# Tuning a nanobody against an Azorhizobium response regulator

The nanobody covers a patch of loops and helix ends on a two-component response regulator from Azorhizobium. Here the two ends of the target chain lie near an acidic loop, offering charge, nonpolar surface and exposed backbone.

Target sequence: MTAPLIAFIDDDPAIGEAIANFFAAYDYEAAVFNDAETFLASTAIDRADCIITDVRLGGMSGLDLLDRLRARPACPPVIVITAFPQDAIRNRALSAGATAFFLKPLPMDELLTSVMQALAKGFDGTQ

Starting nanobody: QVQLQESGGGLVQAGGSLRLSCAAAGRTDSVFRYGWFRQAPGKEREFVGTMLASGGGTYYADSVKGRFIISRDNAKNTVYLQMNSLKPEDTAVYYCAAQPRSSRYSPNFDYWGQGTQVTVSS

Predicted complex (target, then binder):
Amino acid sequence: MTAPLIAFIDDDPAIGEAIANFFAAYDYEAAVFNDAETFLASTAIDRADCIITDVRLGGMSGLDLLDRLRARPACPPVIVITAFPQDAIRNRALSAGATAFFLKPLPMDELLTSVMQALAKGFDGTQ
Amino acid sequence: QVQLQESGGGLVQAGGSLRLSCAAAGRTDSVFRYGWFRQAPGKEREFVGTMLASGGGTYYADSVKGRFIISRDNAKNTVYLQMNSLKPEDTAVYYCAAQPRSSRYSPNFDYWGQGTQVTVSS
């Protein structure tokens, strides 16, 4: 049985390592990327079962990444995270089809629950 | 290349409980998600709930949330549906279904059992 793959995009490598360790405790695999461009060029774009992206990245923003992913014929659930509590960012993420939105510092138990529900739900017709 | 067989259906009084089993065989390592569905006479098949094959995640229809619990015994390749606080409107043929990783975002499940009858008397 293949563990679900979580792709995590954040330019802070310490956060990436912490996230990978957290999800591994629940038998998820994590693939960590420091920018959207490296993720898009990787095999993870086709393998990921859930994607978590920060809004502010060194290149393309996480919101631009979300738009690109949602334009694809098949898109896993995308969760957007940010340090910036602006309503405009949250509203854009949710309107673009993000499954969930979280402010940093991350509520890790709520994030895990959101990932678990998104993976179990599957197709819901809102994509 | 996944075969599914439901068992455990029967007649039960309203307010009672029943546990259904779904034995999975074949390429079960390819399954991403298991599902339970039901079909009452004269109605369309309806979604009951799903579970990740790897464990951890479940999702339920509103009509059964809080009353039905999906679980799995990984060693036996068996998925369970525990049905509590049963109502006459839960009367239906219950189907187990499996969705492989290759179609994990499809609205359709690829593999289906034959179904098991559950009848809830008032």
């Amino acid at each position: 049985m293949t563990a679900p793959l979580i792709a995590f995009i954040d330019d802070d490598p310490a956060i990436g390592e912490a996230i990978a360790n957290f999800f591994a405790a629940y038998d998820y695999e994590a693939a960590v990327f420091n920018d959207a461009e490296t993720f898009l060029a990787s095999t993870a774009i086709d393998r990921a079962d859930c994607i978590i992206t920060d809004v502010r990245l060194g290149g393309m923003s996480g919101l631009d990444l979300l738009d690109r992913l949602r334009a694809r014929p098949a898109c896993p659930p995308v969760i957007v995270i940010t340090a910036f509590p602006q309503d405009a960012i949250r509203n854009r993420a949710l309107s673009a089809g993000a499954t969930a939105f979280f402010l940093k510092p991350l509520p890790m138990d709520e994030l895990l629950t959101s990932v678990m529900q998104a993976l179990a739900k599957g197709f819901d017709g809102t994509q | 290349q996944v075969q599914l067989q439901e068992s455990g259906g029967g007649l039960v009084q309203a307010g009672g409980s029943l546990r259904l089993s779904c034995a999975a065989a074949g390429r079960t390592d390819s399954v991403f998600r298991y599902g339970w569905f039901r079909q009452a006479p004269g109605k369309e098949r309806e979604f009951v709930g799903t579970m990740l094959a790897s464990g951890g995640g479940t999702y339920y229809a509103d009509s059964v949330k809080g009353r039905f619990i999906i679980s799995r015994d990984n060693a036996k390749n068996t998925v369970y549906l525990q049905m509590n606080s049963l109502k006459p409107e839960d009367t239906a043929v219950y189907y187990c279904a499996a969705q492989p990783r290759s179609s994990r975002y499809s609205p359709n499940f690829d593999y289906w059992g034959q179904g098991t009858q559950v009848t809830v008397s008032s």

Numbering is sequential along each chain and follows no antibody scheme. All structures and outcomes here are a structural model's predictions, plausible but untested by experiment. Each mutation is made in the running best, initially the starting nanobody.

## 1. T58S

Binder Thr58, in CDR2, grazes target Gln117 and Ala120. T58S is predicted to be neutral for binding relative to the running best, and is not kept. Serine stays similarly peripheral, and a new hydrogen bond from binder Gly56's backbone to target Tyr28 brings no evident benefit.

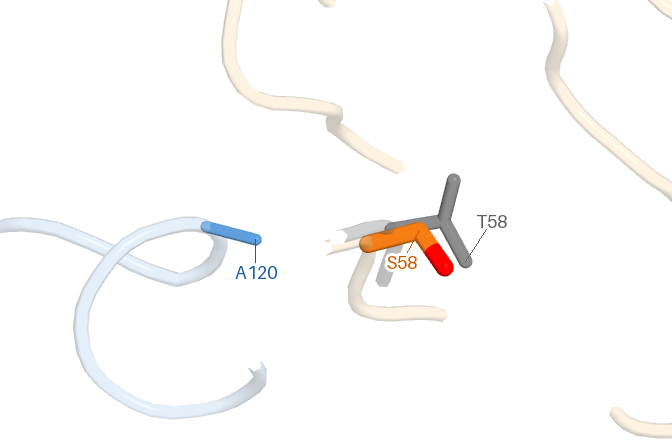
T58S beside target Ala120, with the old side chain gray, the new one orange and target residues blue. These views use one predicted model apiece and draw its polar contacts as dashes; some don't hold up in repeat predictions, and the text doesn't count them.

## 2. P107R

Binder Pro107, in CDR3, rests against target Phe123. The computed effect of P107R is an improvement, making this the running best. Arginine retains Phe123 and also meets target Gln127, so its longer reach probably helps.

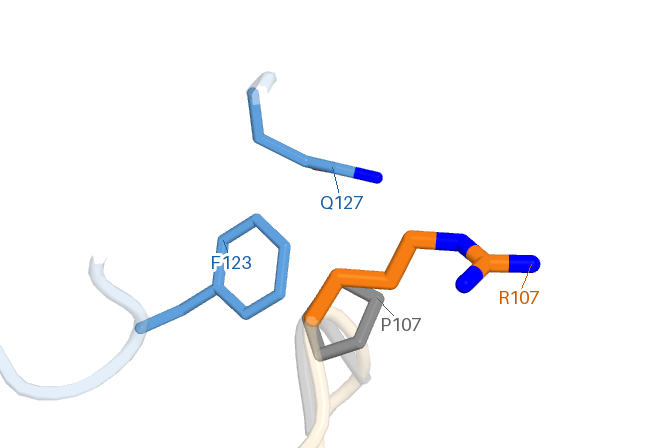
P107R with target Phe123 and Gln127.

## 3. R101K

Binder Arg101, in CDR3, forms a salt bridge with target Asp49. In the modelled complex, R101K binds far less favorably than the running best and is dropped. The mutant cannot be placed reliably. Since lysine preserves the charge, arginine's length or forked tip may be what matters.

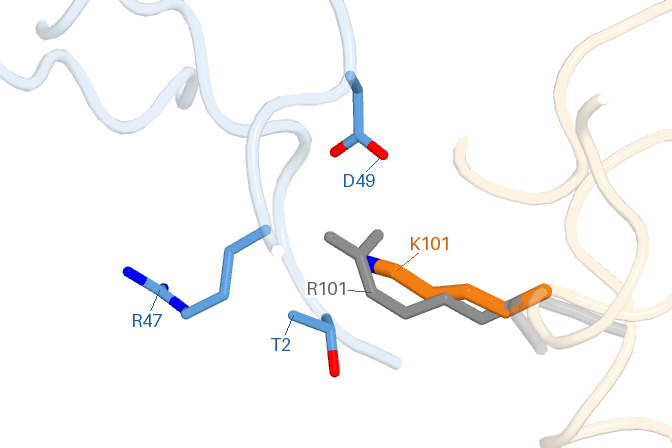
R101K with target Thr2, Arg47 and Asp49.

## 4. R104Q

Binder Arg104, in CDR3, pairs with target Asp49 and hydrogen-bonds to the backbone of Arg47 and Ala48. R104Q seems to hurt predicted binding, so arginine stays. The nanobody adopts a different pose, with glutamine bonding to target Arg70. Losing the charge pair plausibly frees the loop.

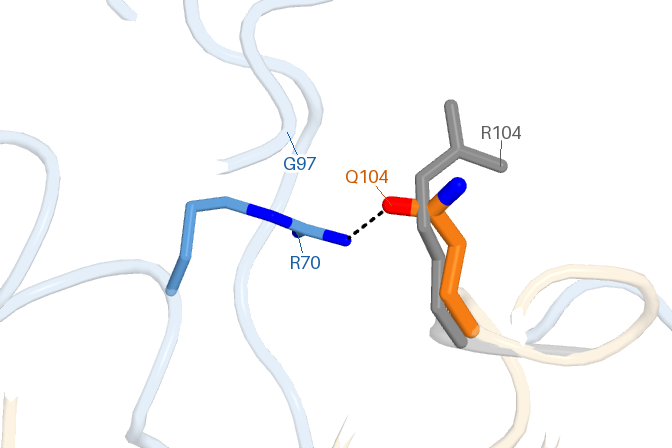
R104Q near target Arg70 and Gly97, with the old binder laid onto the new pose.

## 5. A53W

Binder Ala53, in CDR2, touches target Met1. The A53W mutant is expected to bind about as well as the running best and is not kept. Tryptophan still contacts only Met1, so its extra bulk apparently finds little use.

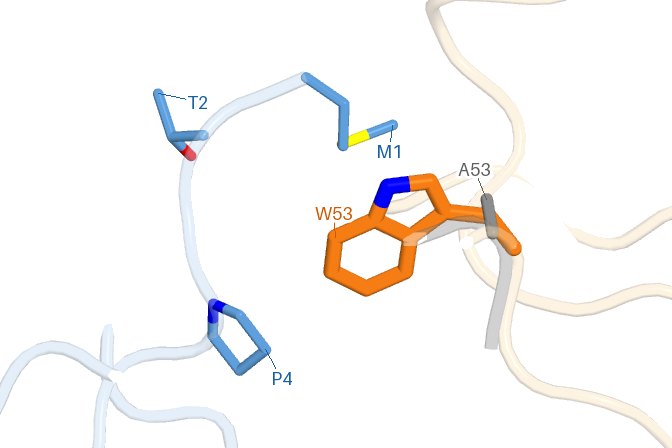
A53W with target Met1, Thr2 and Pro4.

## 6. F32R

Binder Phe32, in CDR1, lies against target Asp49. F32R is predicted to be strongly detrimental and is discarded. No dependable arrangement emerges, so contacts cannot explain the loss, but a nearby acid evidently does not guarantee that a positive charge will help.

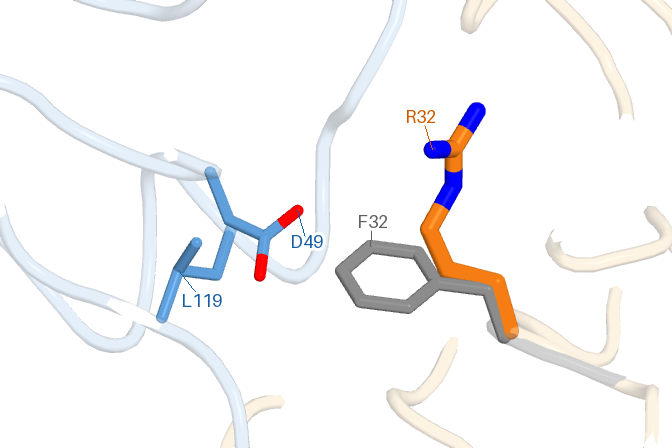
F32R near target Asp49 and Leu119, with the mutant laid onto the earlier design's pose.

## 7. Y105F

Binder Tyr105, in CDR3, touches target Pro76 and hydrogen-bonds to the backbone of Ala48. Y105F improves modelled binding and becomes the running best. The ring now nestles against target Asp49, Cys75, Pro76 and Pro77. Removing the hydroxyl may let it settle more snugly, outweighing the lost bond. Elsewhere, binder Arg33 gains contact with target Lys121, while binder Ala53 loosens from target Met1.

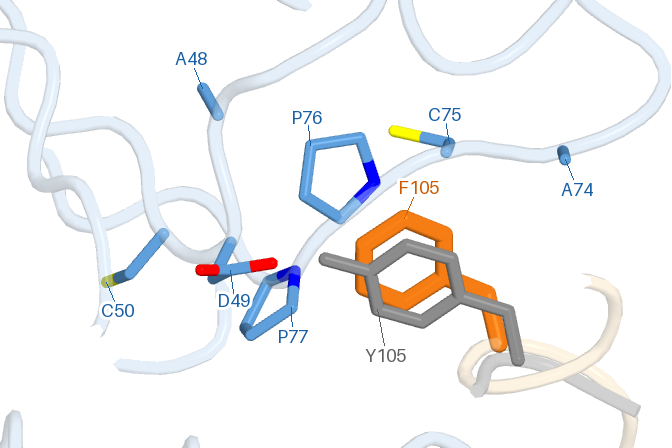
Y105F with target Ala48, Asp49, Cys75, Pro76 and Pro77.

## 8. R33Y

Binder Arg33, in CDR1, hydrogen-bonds to the backbone of target Leu119 and Ala120 and lies along Ala120 through Gly122. In the model, R33Y binds far less favorably than the running best and is rejected. Its placement is uncertain. Arginine suits the exposed carbonyls at a helix end, and tyrosine probably cannot reproduce those bonds.

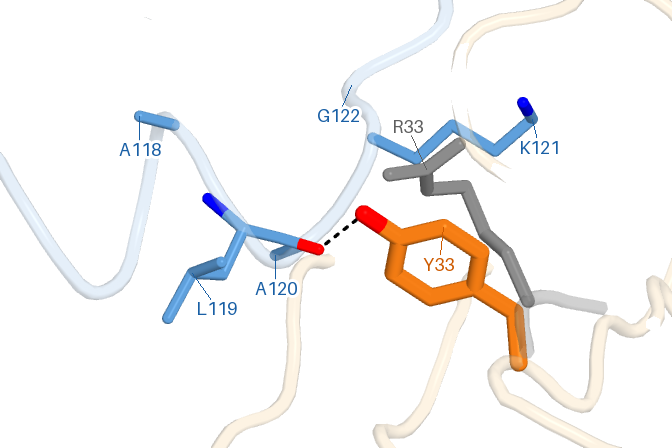
R33Y with target Ala118 through Gly122.

## 9. R107Y

In the running best, binder Arg107 touches target Phe123 and hydrogen-bonds to Thr126. R107Y appears to hurt computed binding badly, so arginine remains. Tyrosine trades both contacts for one with target Asp124. A rigid ring may follow this terminal stretch less easily than a flexible side chain.

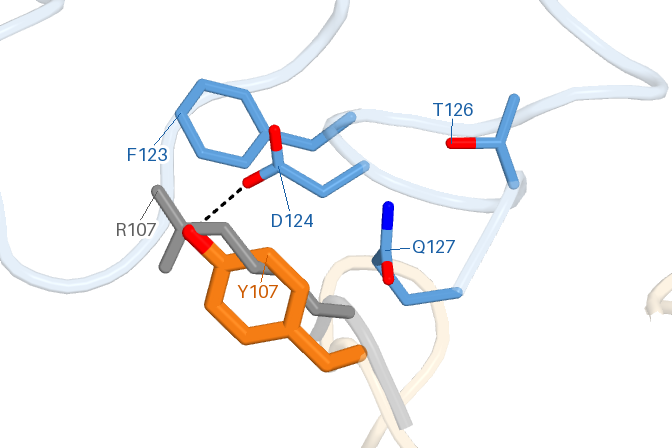
R107Y with target Phe123, Asp124, Thr126 and Gln127.

## 10. S54R

Binder Ser54, in CDR2, only brushes target Met1, Thr2 and Pro4. The S54R mutant is expected to bind much as the running best does and is not adopted. Arginine reaches target Pro4 and Tyr28 and bonds to the backbone of Asp27, while binder Arg72 loses target Met1. That loss, or the cost of partly burying a charge, may cancel the gains.

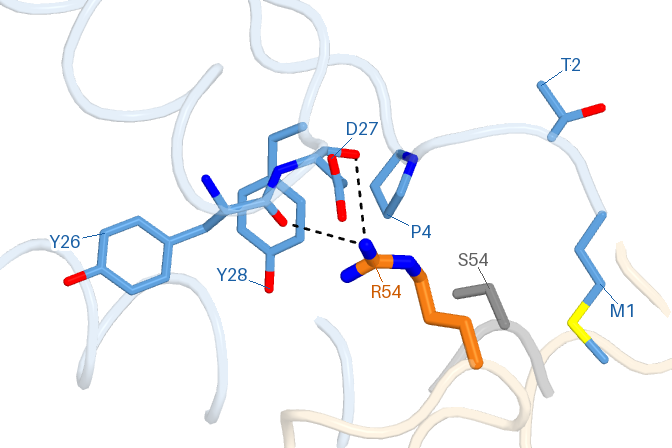
S54R with target Met1, Pro4, Asp27 and Tyr28.

## 11. L52S

Binder Leu52, in CDR2, sits against target Leu119 and Ala120. L52S is predicted to be highly detrimental, and leucine is retained. The model finds no convincing fit for the mutant. Small, polar serine probably removes hydrophobic support at the target's helix end.

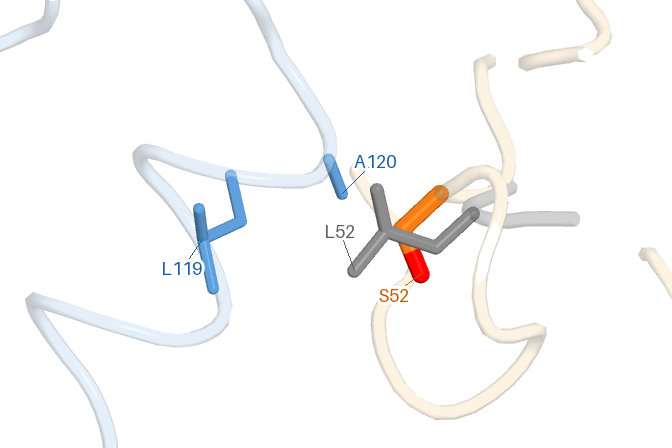
L52S near target Leu119 and Ala120, with the mutant laid onto the earlier design's pose.

## 12. A53V

Binder Ala53 now just skims target Met1. The predicted effect of A53V is reduced binding, so alanine stays. Valine meets Met1 more fully, but binder Leu52 loses target Ala120 and binder Arg72 loses Met1. Because tryptophan is tolerated in an earlier background, branching near the backbone is a likelier cause than size.

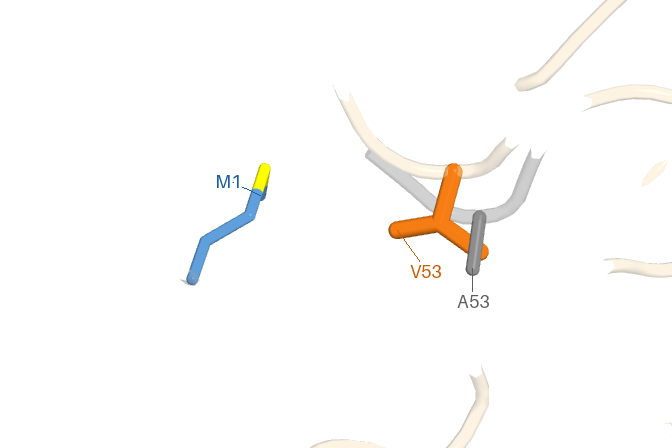
A53V with target Met1.

## 13. R33L

Binder Arg33 still bonds to the backbone of target Leu119 and Ala120. The modelled R33L mutant binds far less favorably than the running best and is dropped. Leucine touches only Ala120, and binder Leu52 loses that contact. Binder Phe37, Phe47 and Phe109 gain target Phe123 without compensating. As with tyrosine, the likely problem is losing arginine's hydrogen bonds.

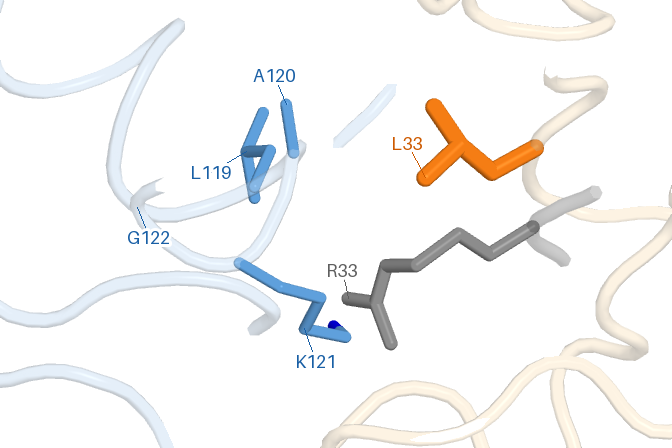
R33L with target Leu119 through Gly122.

## 14. S54F

Binder Ser54 remains in faint contact with target Met1, Thr2 and Pro4. S54F seems to help predicted binding and gives the new running best. Phenylalanine lies against target Met1 through Pro4, plus Asp27 and Tyr28. Its broad ring probably fills space that serine leaves empty, without the charge that arginine brings.

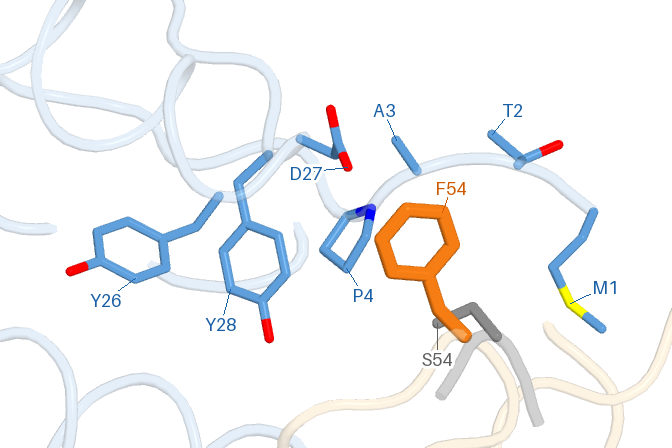
S54F with target Met1 through Pro4 and Tyr26 through Tyr28.

## 15. F32K

Binder Phe32 still rests on target Asp49. The F32K mutant is expected to bind far less avidly than the running best and is discarded. Lysine forms a salt bridge with Asp49, and binder Arg101 gains a bond to target Ala3's backbone. However, binder Arg33 loses its bond to target Leu119, and binder Phe54 and Arg104 loosen from target Tyr28 and Asp49, respectively. The ring may help position the surrounding interface.

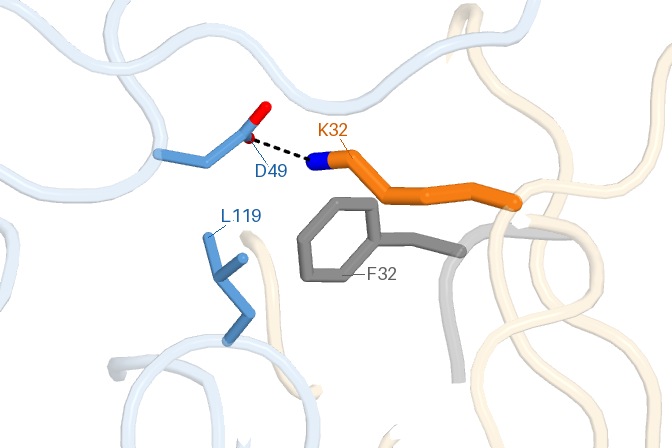
F32K with target Asp49 and Leu119.

## 16. R104K

Binder Arg104 holds target Asp49 and the backbone of Arg47 and Ala48. R104K is predicted to be detrimental and is not carried forward. Lysine keeps the salt bridge and the Arg47 bond but loses Ala48. Binder Phe105 also loses target Cys75, while binder Arg101 gains a bond to target Thr2's backbone. Charge alone appears insufficient here.

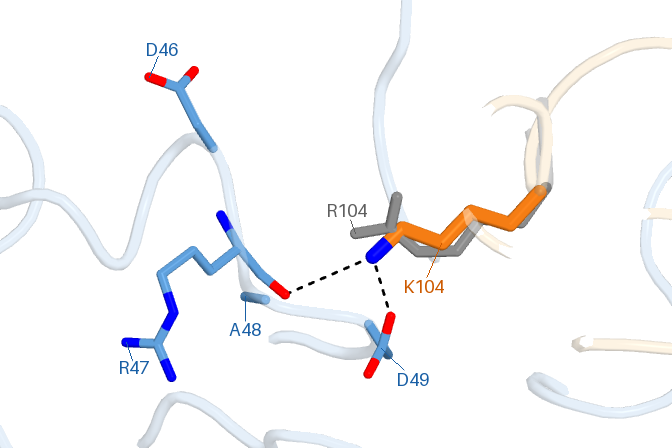
R104K with target Asp46 through Asp49.

## 17. F32L

Binder Phe32 presents its ring to target Asp49. F32L seems to hurt modelled binding severely, so phenylalanine stays. Leucine hardly reaches Asp49, binder Arg104 and Phe105 fit less closely against it, and binder Phe54 loses target Tyr28. New bonds from binder Arg101 and Arg104 to the target backbone do not compensate. Alongside the arginine and lysine mutants, this suggests that the ring's shape matters beyond its hydrophobicity.

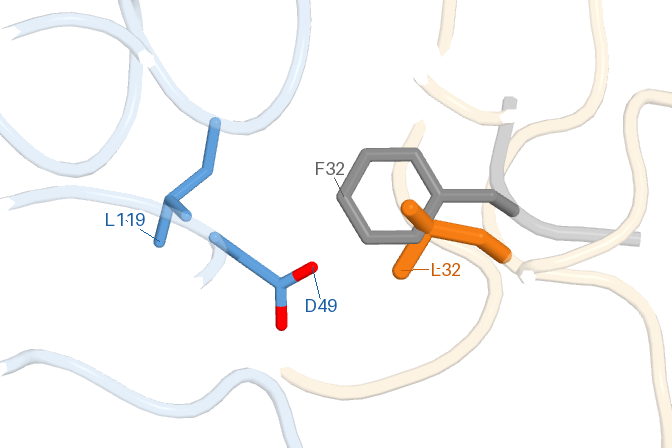
F32L with target Asp49 and Leu119.

## What this target wants

The overall best design carries S54F, Y105F and P107R. It is predicted to bind far better than the starting nanobody, with a confidently modelled interface.

Final nanobody: QVQLQESGGGLVQAGGSLRLSCAAAGRTDSVFRYGWFRQAPGKEREFVGTMLAFGGGTYYADSVKGRFIISRDNAKNTVYLQMNSLKPEDTAVYYCAAQPRSSRFSRNFDYWGQGTQVTVSS

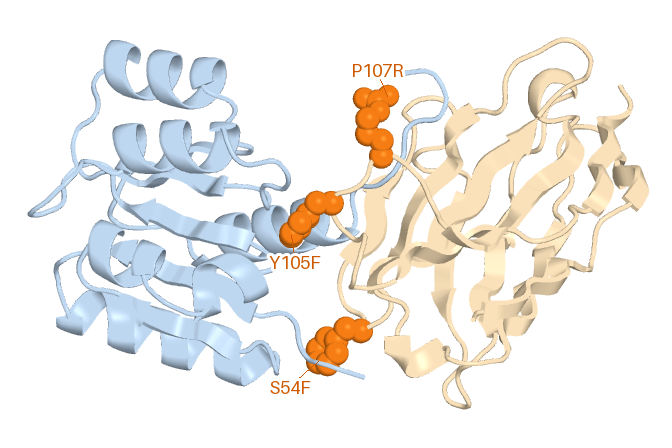
The final complex, with the target pale blue, the binder pale orange and the mutated side chains as orange spheres.

The predictions favor a binder anchored in two places. Around target Asp49, they favor binder Arg101 and Arg104 for salt bridges, supported by the rings of Phe32 and Phe105. At the target's helix end, Leu119 and Ala120, they favor binder Arg33 for backbone hydrogen bonds and Leu52 for hydrophobic contact. Binder Thr50 and Tyr59 also touch this region but are untested.

At the target's chain ends, the predictions prefer an aromatic ring at binder position 54 and a long, flexible arginine at 107. The changes tried at 53 and 58 offer no gain. The model argues against lysine in place of Arg101 or Arg104, charged or aliphatic replacements for Phe32, tyrosine or leucine at 33, serine at 52, valine at 53 and tyrosine at 107.